# Tuning a nanobody against a DUF1934 protein

The target is a DUF1934 domain-containing protein from Staphylococcaceae, possibly a single domain of it: MDKKETMYRINQVVDMNGERKRYEQTVTAEVLERKDRYLRYTEQLDDYEIDVVMRVGDDFIKIQRRGIINMNFHFQQGETTDTFYESPAGKHHFRINTIVLDIGEVAIEIRYELYDHNGKLGDYHYKIRKVG

The starting nanobody is: DVQLVESGGGLVQPGGSLRLSCAASESASLLGPVAWYRQGPGEQRELVAVIMSSGSGNYADSVKGRFTISRDNAKNMVYLLMSNLRPEDTAVYYCNRILYGPWGQGTQVTVSS

The two are predicted to dock like this:
Amino acid sequence: MDKKETMYRINQVVDMNGERKRYEQTVTAEVLERKDRYLRYTEQLDDYEIDVVMRVGDDFIKIQRRGIINMNFHFQQGETTDTFYESPAGKHHFRINTIVLDIGEVAIEIRYELYDHNGKLGDYHYKIRKVG
Amino acid sequence: DVQLVESGGGLVQPGGSLRLSCAASESASLLGPVAWYRQGPGEQRELVAVIMSSGSGNYADSVKGRFTISRDNAKNMVYLLMSNLRPEDTAVYYCNRILYGPWGQGTQVTVSS
């Protein structure tokens, strides 16, 4: 097994209808390097713990988030992708428009917009950087 | 910060009804999707209903047919109408925008004969 634990610094900015919130945290991720790079870690978002599996491909990122609510994100530069919000109340459809997807060896930056059926819900900026 | 305030809880007999309200405390907006959650004694918090921006509501199986989630965008309010209440519906109820912001204090619903 070539898994190892690596520390990452996460910065997130969420802008919803002019309300901006910033999150900053350090996580320890299990990193598995195969054809794609997989990171498994737990985020603290306000009062929630969220289990995350990030799959980093050459030109895409897929993120599974599991907690009270499950979400699967697909980020592809310049594309709008479908995602579903899964809960005991069923599946709910959202769309993600990836504005910036910058995949590096030590840092990843994602800027995206989230939409539902009525339009844009917010702007999101996610940075994850290896510490040390 | 976004602050949502829950109200409308109370003590009710089995078979009774209550309407819970979710209000924004300041300039926060409820224009996006909002969910109601509940946490019973010694239990993990669970999602029971979701309302989308469109007004479309969806429900967990445990409350389907008995609970109705609705919104009034002009008043910046979301509601949960609970009917045919059972003892197992006893919980603190919380509203929140999907995975966003701190939990409020919630509103206690107690269903007891």

Residues are numbered sequentially along each chain, not by an antibody scheme. The site combines strands and loops. The target's strands present nonpolar and aromatic side chains, including V14, Y85, H92, F94 and L121, with acidic E19 and D116 alongside. Its loops contribute I68, P88, A89 and N118. The nanobody meets this surface with all three CDRs and part of its framework.

All structures and binding outcomes here come from computer prediction, not from measurement. Each trial alters the working design, the best found so far, and is compared with it.

## Trial 1: S27R + L99Y

In the binder, S27 of CDR1 grazes the target's E19, while L99 of CDR3 has no steady partner. Computed binding is essentially unchanged, so the starting sequence remains the working design. R27 finds no lasting contact. Y99 rests against the target's M71, but the pair brings no net benefit.

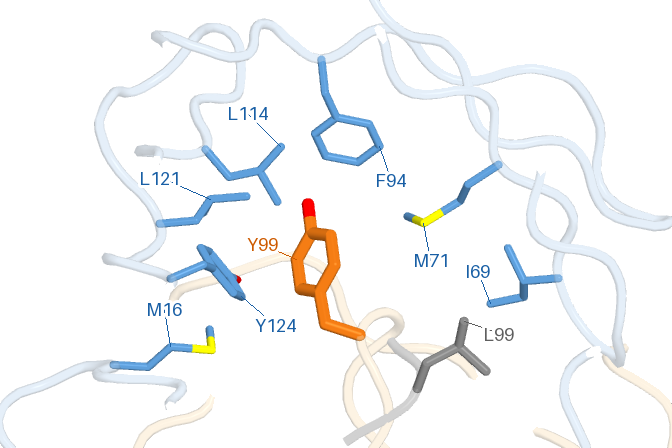
L99Y among target residues including M71, F94 and L114, with the old side chain gray, the new one orange and the target's residues blue. The close-ups each come from a single predicted structure, whose polar contacts are dashed; the description keeps to bonds found in a majority of the models.

## Trial 2: L99F + G101L

Binder L99 is again replaced, along with G101, which lies loosely beside the target's K21, Y23 and D46. The pair is predicted to strengthen binding and enters the working design.

F99 packs against target residues M71, F94, L114 and L121, whereas L101 makes only glancing contacts. A nonpolar ring plausibly suits this hydrophobic cluster, where tyrosine's hydroxyl may be harder to accommodate. This trial alone cannot divide the credit.

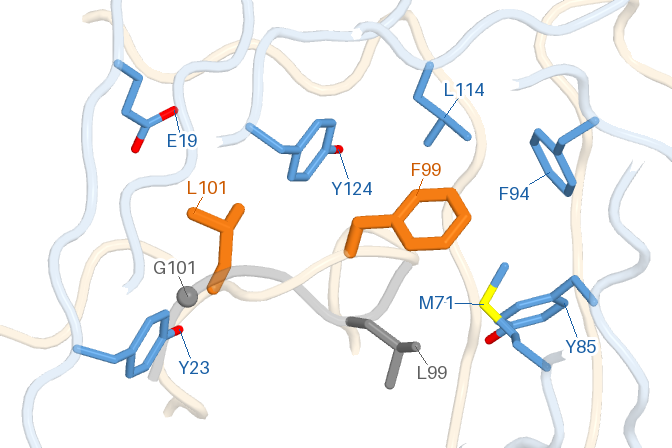
L99F + G101L near target residues Y23, M71, F94 and L114, with the old binder laid onto the new pose.

## Trial 3: S53N

In CDR2, binder S53 hydrogen-bonds to the target's D116 and packs against N118. The predicted effect of asparagine is negative, and serine stays. N53 only brushes those residues. The short serine probably places its hydroxyl in a position that the longer amide cannot match.

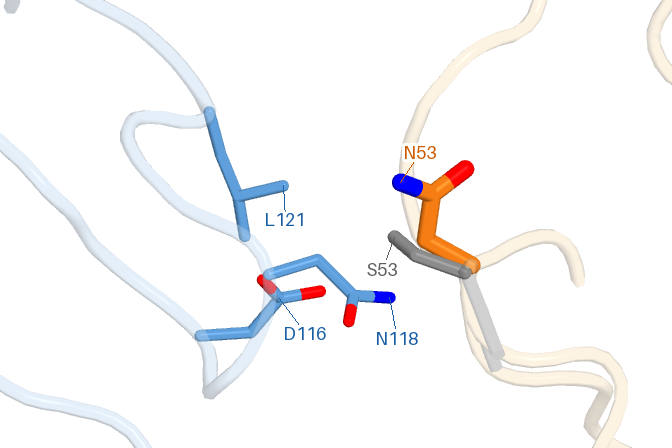
S53N beside target residues D116, N118 and L121.

## Trial 4: S54D

The next binder residue, S54, has only a faint contact with the target's N118. With aspartate, computed binding goes up, and D54 joins the working design. Its contact with N118 is just as faint, and binder N58 loses a hydrogen bond to the target's H92. The contacts do not explain the gain.

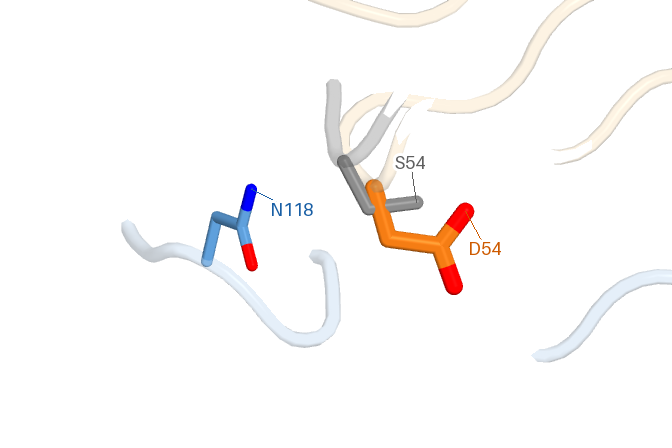
S54D beside the target's N118.

## Trial 5: V50S + Y59T

Binder V50 packs against the target's H92, and Y59 skims P88 and A89. The variant scores below the working design in predicted binding and is dropped. S50 hydrogen-bonds to H92, while T59 still skims A89. The new polar bond may be a poor exchange for nonpolar packing on the histidine ring, though T59 could also be responsible.

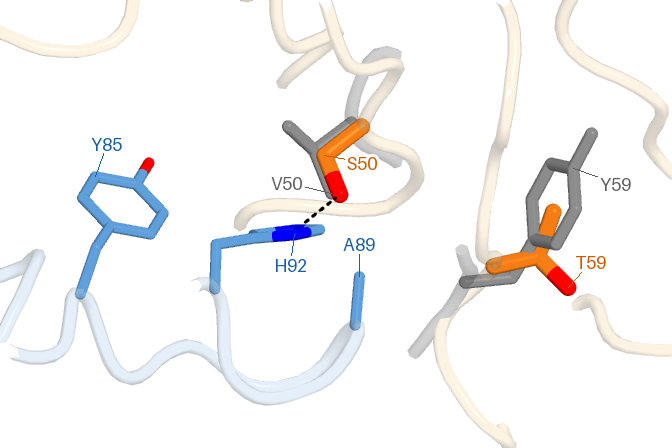
V50S + Y59T near target residues Y85, A89 and H92.

## Trial 6: Y100I + P102S

In CDR3, binder Y100 lies on the target's V14, M16 and K21, and P102 also rests on K21. These substitutions are predicted to stabilize the complex, and both are carried forward.

I100 keeps tyrosine's packing partners and adds E19, while S102 is only marginally in contact with K21. The backbone of binder L101 now hydrogen-bonds to K21. In the framework, R45 gains a hydrogen bond to the target's Y48 but gives up its salt bridge to D47 and its packing on I68. A branched side chain and the removal of proline's constraint may together let CDR3 settle against the strands.

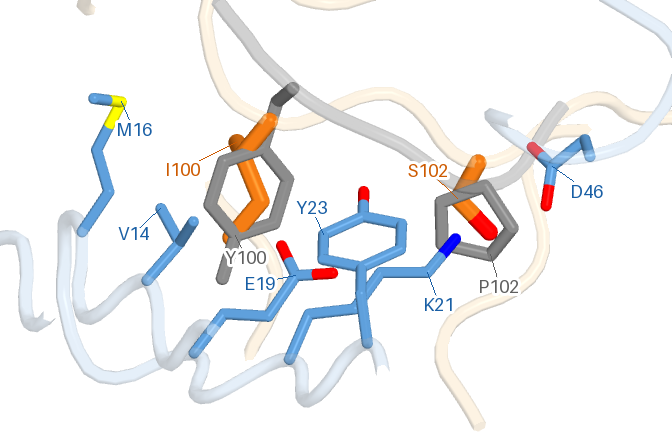
Y100I + P102S near target residues V14, M16, E19 and K21.

## Trial 7: S56T + Y59F

Binder S56 has no consistent target contact, and Y59 lies at the fringe of the target's P88 and A89. The predicted effect is neutral, and neither substitution is kept. T56 and F59 engage the target as little as their predecessors, suggesting that conservative changes at this edge matter little.

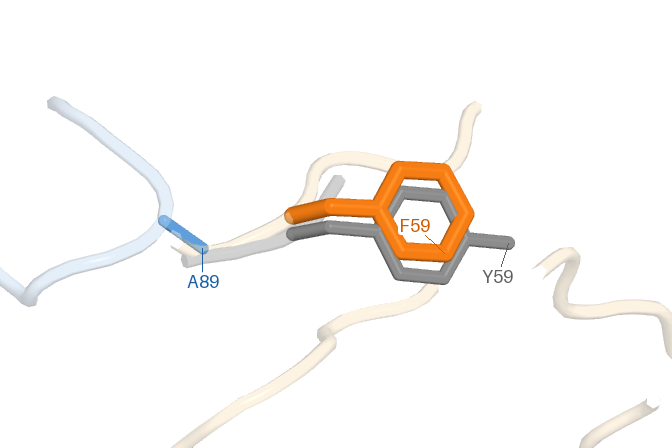
Y59F beside the target's A89.

## Trial 8: S29P + F99L

Binder S29 packs against the target's N17. F99 now contacts M16, M71, Y85, F94, L114 and L121, and its backbone hydrogen-bonds to Y124. The pair is predicted to weaken binding and is set aside. P29 loses N17, and L99 no longer reaches M16 or L121, although its backbone bond survives. Either loss of packing could contribute.

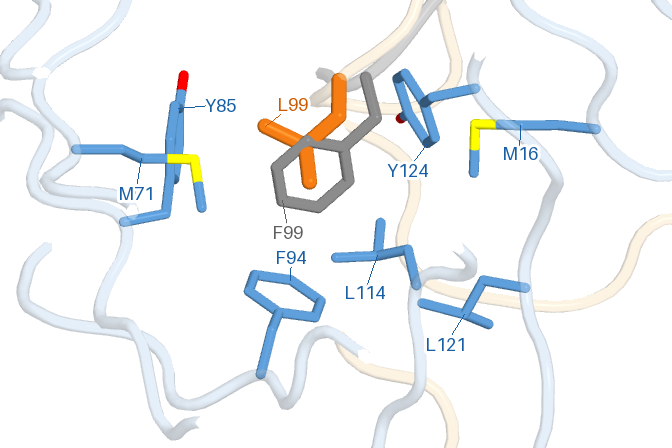
F99L among target residues including M16, M71, F94 and L121.

## Trial 9: S29R + S53K

These substitutions replace binder S29, which contacts the target's N17, and S53, the hydrogen-bond partner of D116. Computed binding goes down sharply, so both serines stay. R29 merely grazes E19, and K53 forms no salt bridge with D116. Binder F99 also loses its backbone bond to Y124. Opposite charge seems to be of little use when a long side chain does not line up with its partner.

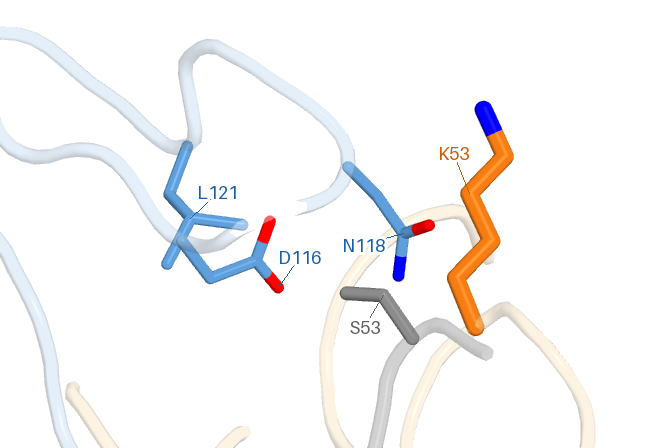
S53K beside target residues D116, N118 and L121.

## Trial 10: D54S + S102P

Binder D54 and S102, lightly touching the target's N118 and K21 respectively, return to their starting identities. The predicted effect is strongly negative, and the reversions are rejected.

Neither restored residue makes a firm contact. However, binder F99 loses its packing on Y85 and its backbone bond to Y124, and I100 loses E19. Proline may hold CDR3 in a less suitable shape, but trial 4 indicates that losing D54 probably carries a cost too.

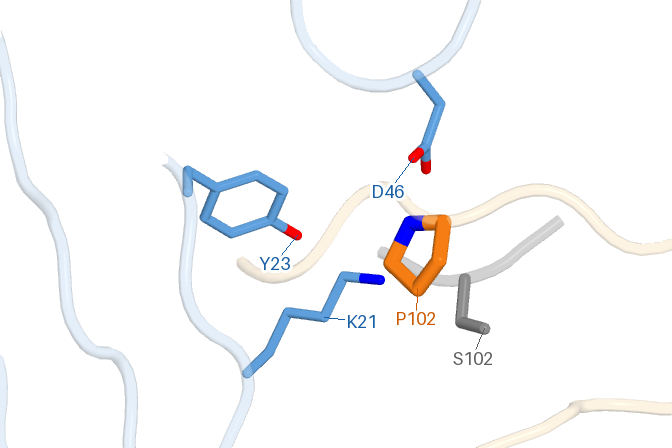
S102P near target residues K21, Y23 and D46.

## Trial 11: R97K

At the base of CDR3, binder R97 forms a salt bridge with the target's E19. Lysine is predicted to destabilize the complex, so arginine is retained. K97 keeps the salt bridge, but binder F99 loses contact with Y85 and L121. Charge alone appears insufficient: arginine's reach and broad guanidinium group may help position the loop.

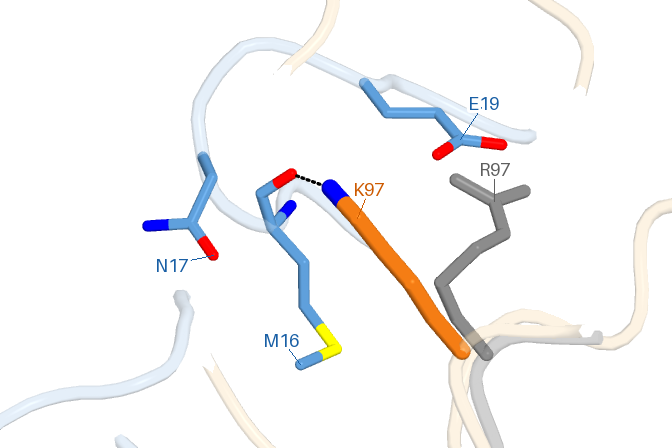
R97K near target residues M16, N17 and E19.

## Trial 12: F99L

This trial changes only binder F99, which sits in the target's hydrophobic cluster and bonds to Y124 through its backbone. The variant scores far below the working design in predicted binding, and F99 stays.

L99 retains M71, Y85 and L114 but loses M16, F94, L121 and the backbone bond. Neighboring I100 also comes away from V14, E19 and K21. The ring therefore seems both to fill the cluster and to steady the loop. The contacts do not fully explain why the penalty is greater here than in trial 8.

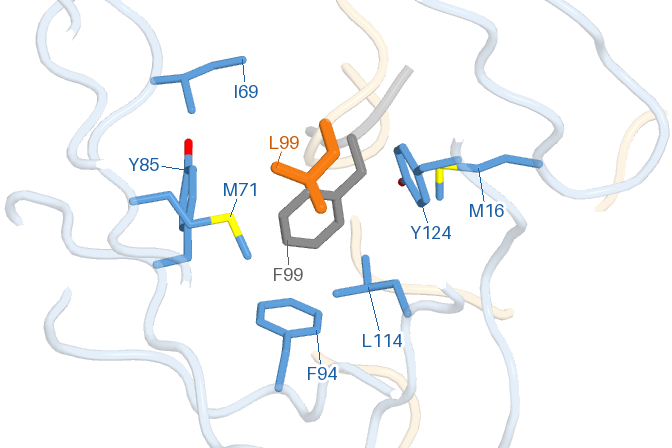
F99L among target residues including M16, Y85, F94 and Y124.

## Trial 13: S53N + I98F

Binder S53 bonds to the target's D116, and I98 packs on Y85. The pair is predicted to weaken binding greatly and is discarded. N53 again lacks the bond to D116. F98 spreads across Y85, H92 and F94, yet F99 loses its backbone bond to Y124. Since S53N alone is less damaging, the larger ring probably adds strain despite its extra contacts.

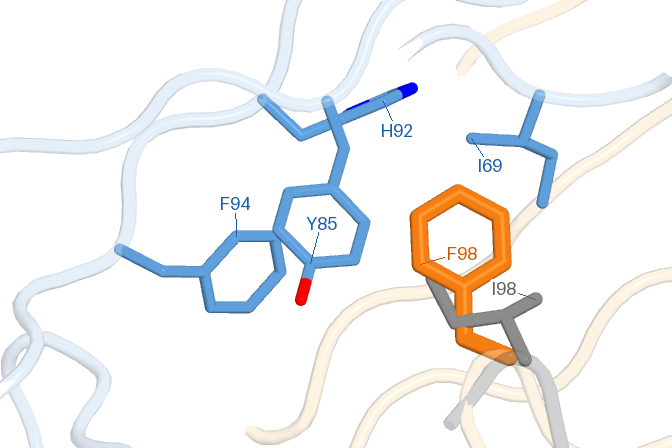
I98F near target residues Y85, H92 and F94.

## Trial 14: A28P + L101Y

Binder A28 just reaches the target's E19. L101 packs on the target's L45 and I69 and makes a backbone hydrogen bond to K21. Computed binding goes down, leaving the working design unchanged.

P28 has no stable contact. Y101 keeps L45, trades I69 for Y23 and shifts its backbone bond to Y23, while binder F99 loses its bond to Y124. The bulkier residue may displace CDR3, although an effect of the proline cannot be excluded.

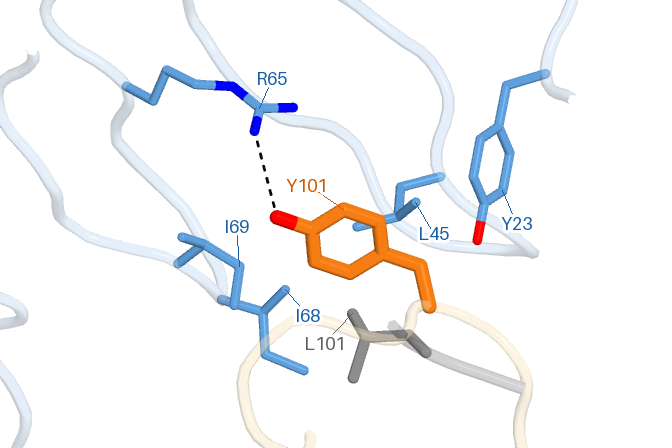
L101Y near target residues Y23, L45 and I69.

## Trial 15: S29N + N58Y

Binder S29 rests on the target's N17, and N58 on A89 and H92. The variant scores level with the working design in predicted binding and is not adopted. N29 adds a hydrogen bond to N17, while Y58 keeps H92 but loses A89. The changes may offset each other, or both may matter little.

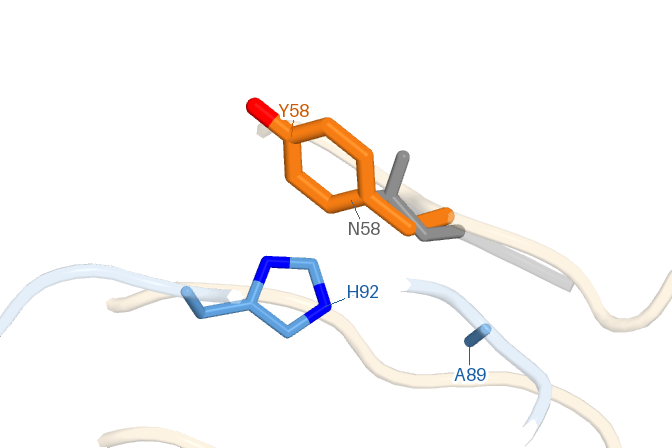
N58Y beside target residues A89 and H92.

## Trial 16: S53D + R97Y

Both binder residues engage target acids: S53 bonds to D116, and R97 pairs with E19. The substitutions are predicted to destabilize the complex severely, and neither is kept. D53 puts a negative charge close to D116, and Y97 exchanges the salt bridge for packing on M16. Repulsion and the lost ion pair probably both contribute.

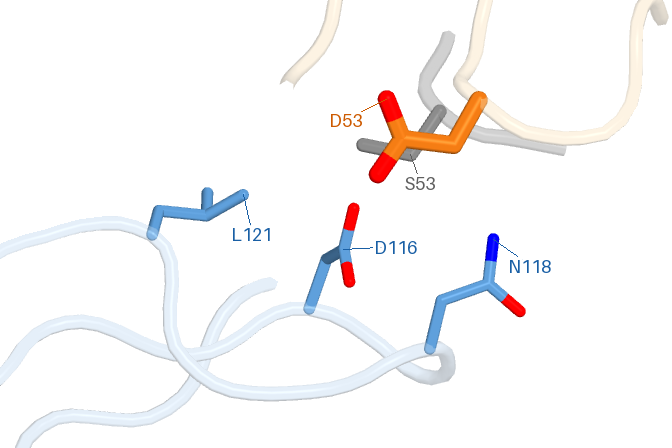
S53D beside target residues D116, N118 and L121.

## Trial 17: V50A + I100V

Binder V50 packs on the target's H92, while I100 spans V14, M16, E19 and K21. Computed binding falls steeply with the smaller side chains, so the originals remain. A50 scarcely reaches H92, and V100 retains only M16 and K21. The backbone bonds from binder F99 and L101 to the target also disappear. Underfilling one or both positions likely loosens the fit.

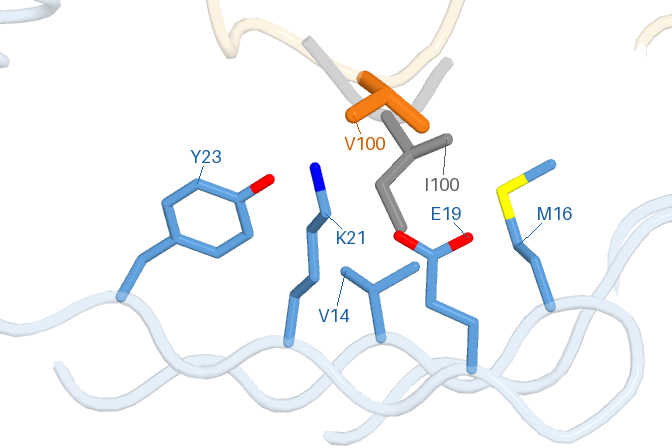
I100V near target residues V14, M16, E19 and K21.

## Trial 18: F99L + L101G

Binder F99 occupies the hydrophobic cluster, and L101 contacts the target's K21, L45 and I69. The predicted effect of reverting both is strongly negative, and the working design stands. L99 loses M16 and Y85. G101 loses the packing on L45 and I69 and the backbone bond to K21. Because F99L alone also incurs a large penalty, glycine's share remains uncertain.

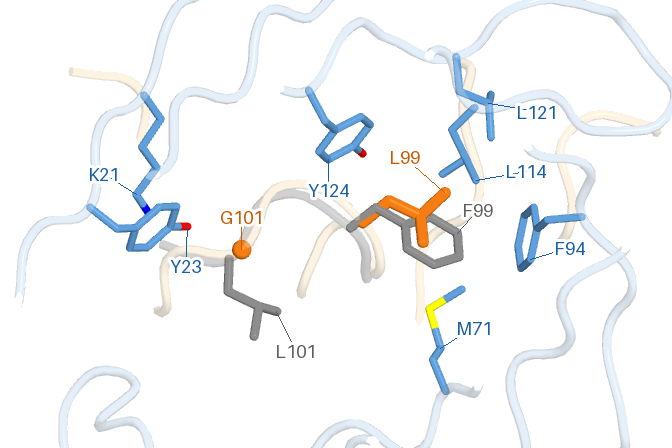
F99L + L101G near target residues including K21, M71, F94 and L114.

## The resulting design

The best design overall is that of trial 6, carrying S54D + L99F + Y100I + L101 in place of glycine (G101L) + P102S: DVQLVESGGGLVQPGGSLRLSCAASESASLLGPVAWYRQGPGEQRELVAVIMSDGSGNYADSVKGRFTISRDNAKNMVYLLMSNLRPEDTAVYYCNRIFILSWGQGTQVTVSS

Its predicted binding is far stronger than that of the starting nanobody, with moderate confidence in the modelled interface.

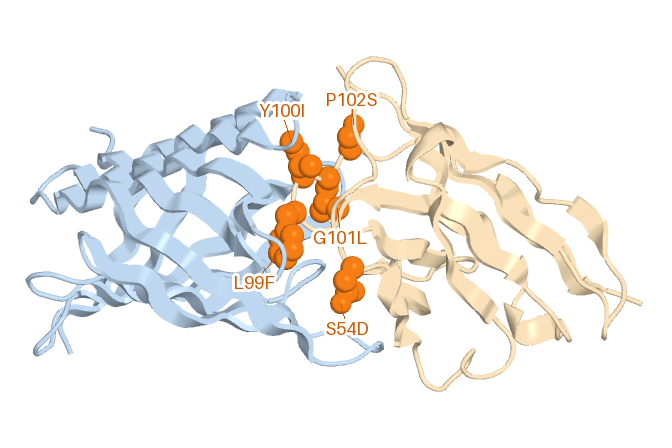
The whole final complex, with the target pale blue, the binder pale orange and side chains that differ from the start shown as orange spheres.

## What this target wants from a binder

The predictions favor an interface centered on CDR3, with phenylalanine at binder position 99 filling the cluster formed by the target's M16, M71, Y85, F94, L114 and L121. Medium-sized aliphatic residues suit positions 98, 100 and 101, with serine at 102, though that evidence comes from paired substitutions. Improvement in trial 6 and many of the later losses coincide with making or breaking CDR3 backbone bonds to the target.

Around this core, the predictions favor arginine at binder position 97 for the target's E19, serine at 53 for D116 and, less certainly, valine at 50 for H92. Aspartate is preferred to serine at 54 for reasons the contacts leave unclear.

They argue against shrinking the nonpolar core, crowding positions 98 or 101 with aromatic rings, restoring proline at 102, and placing a longer or charged side chain at 53. An added contact is not expected to help if it unseats the rest of CDR3.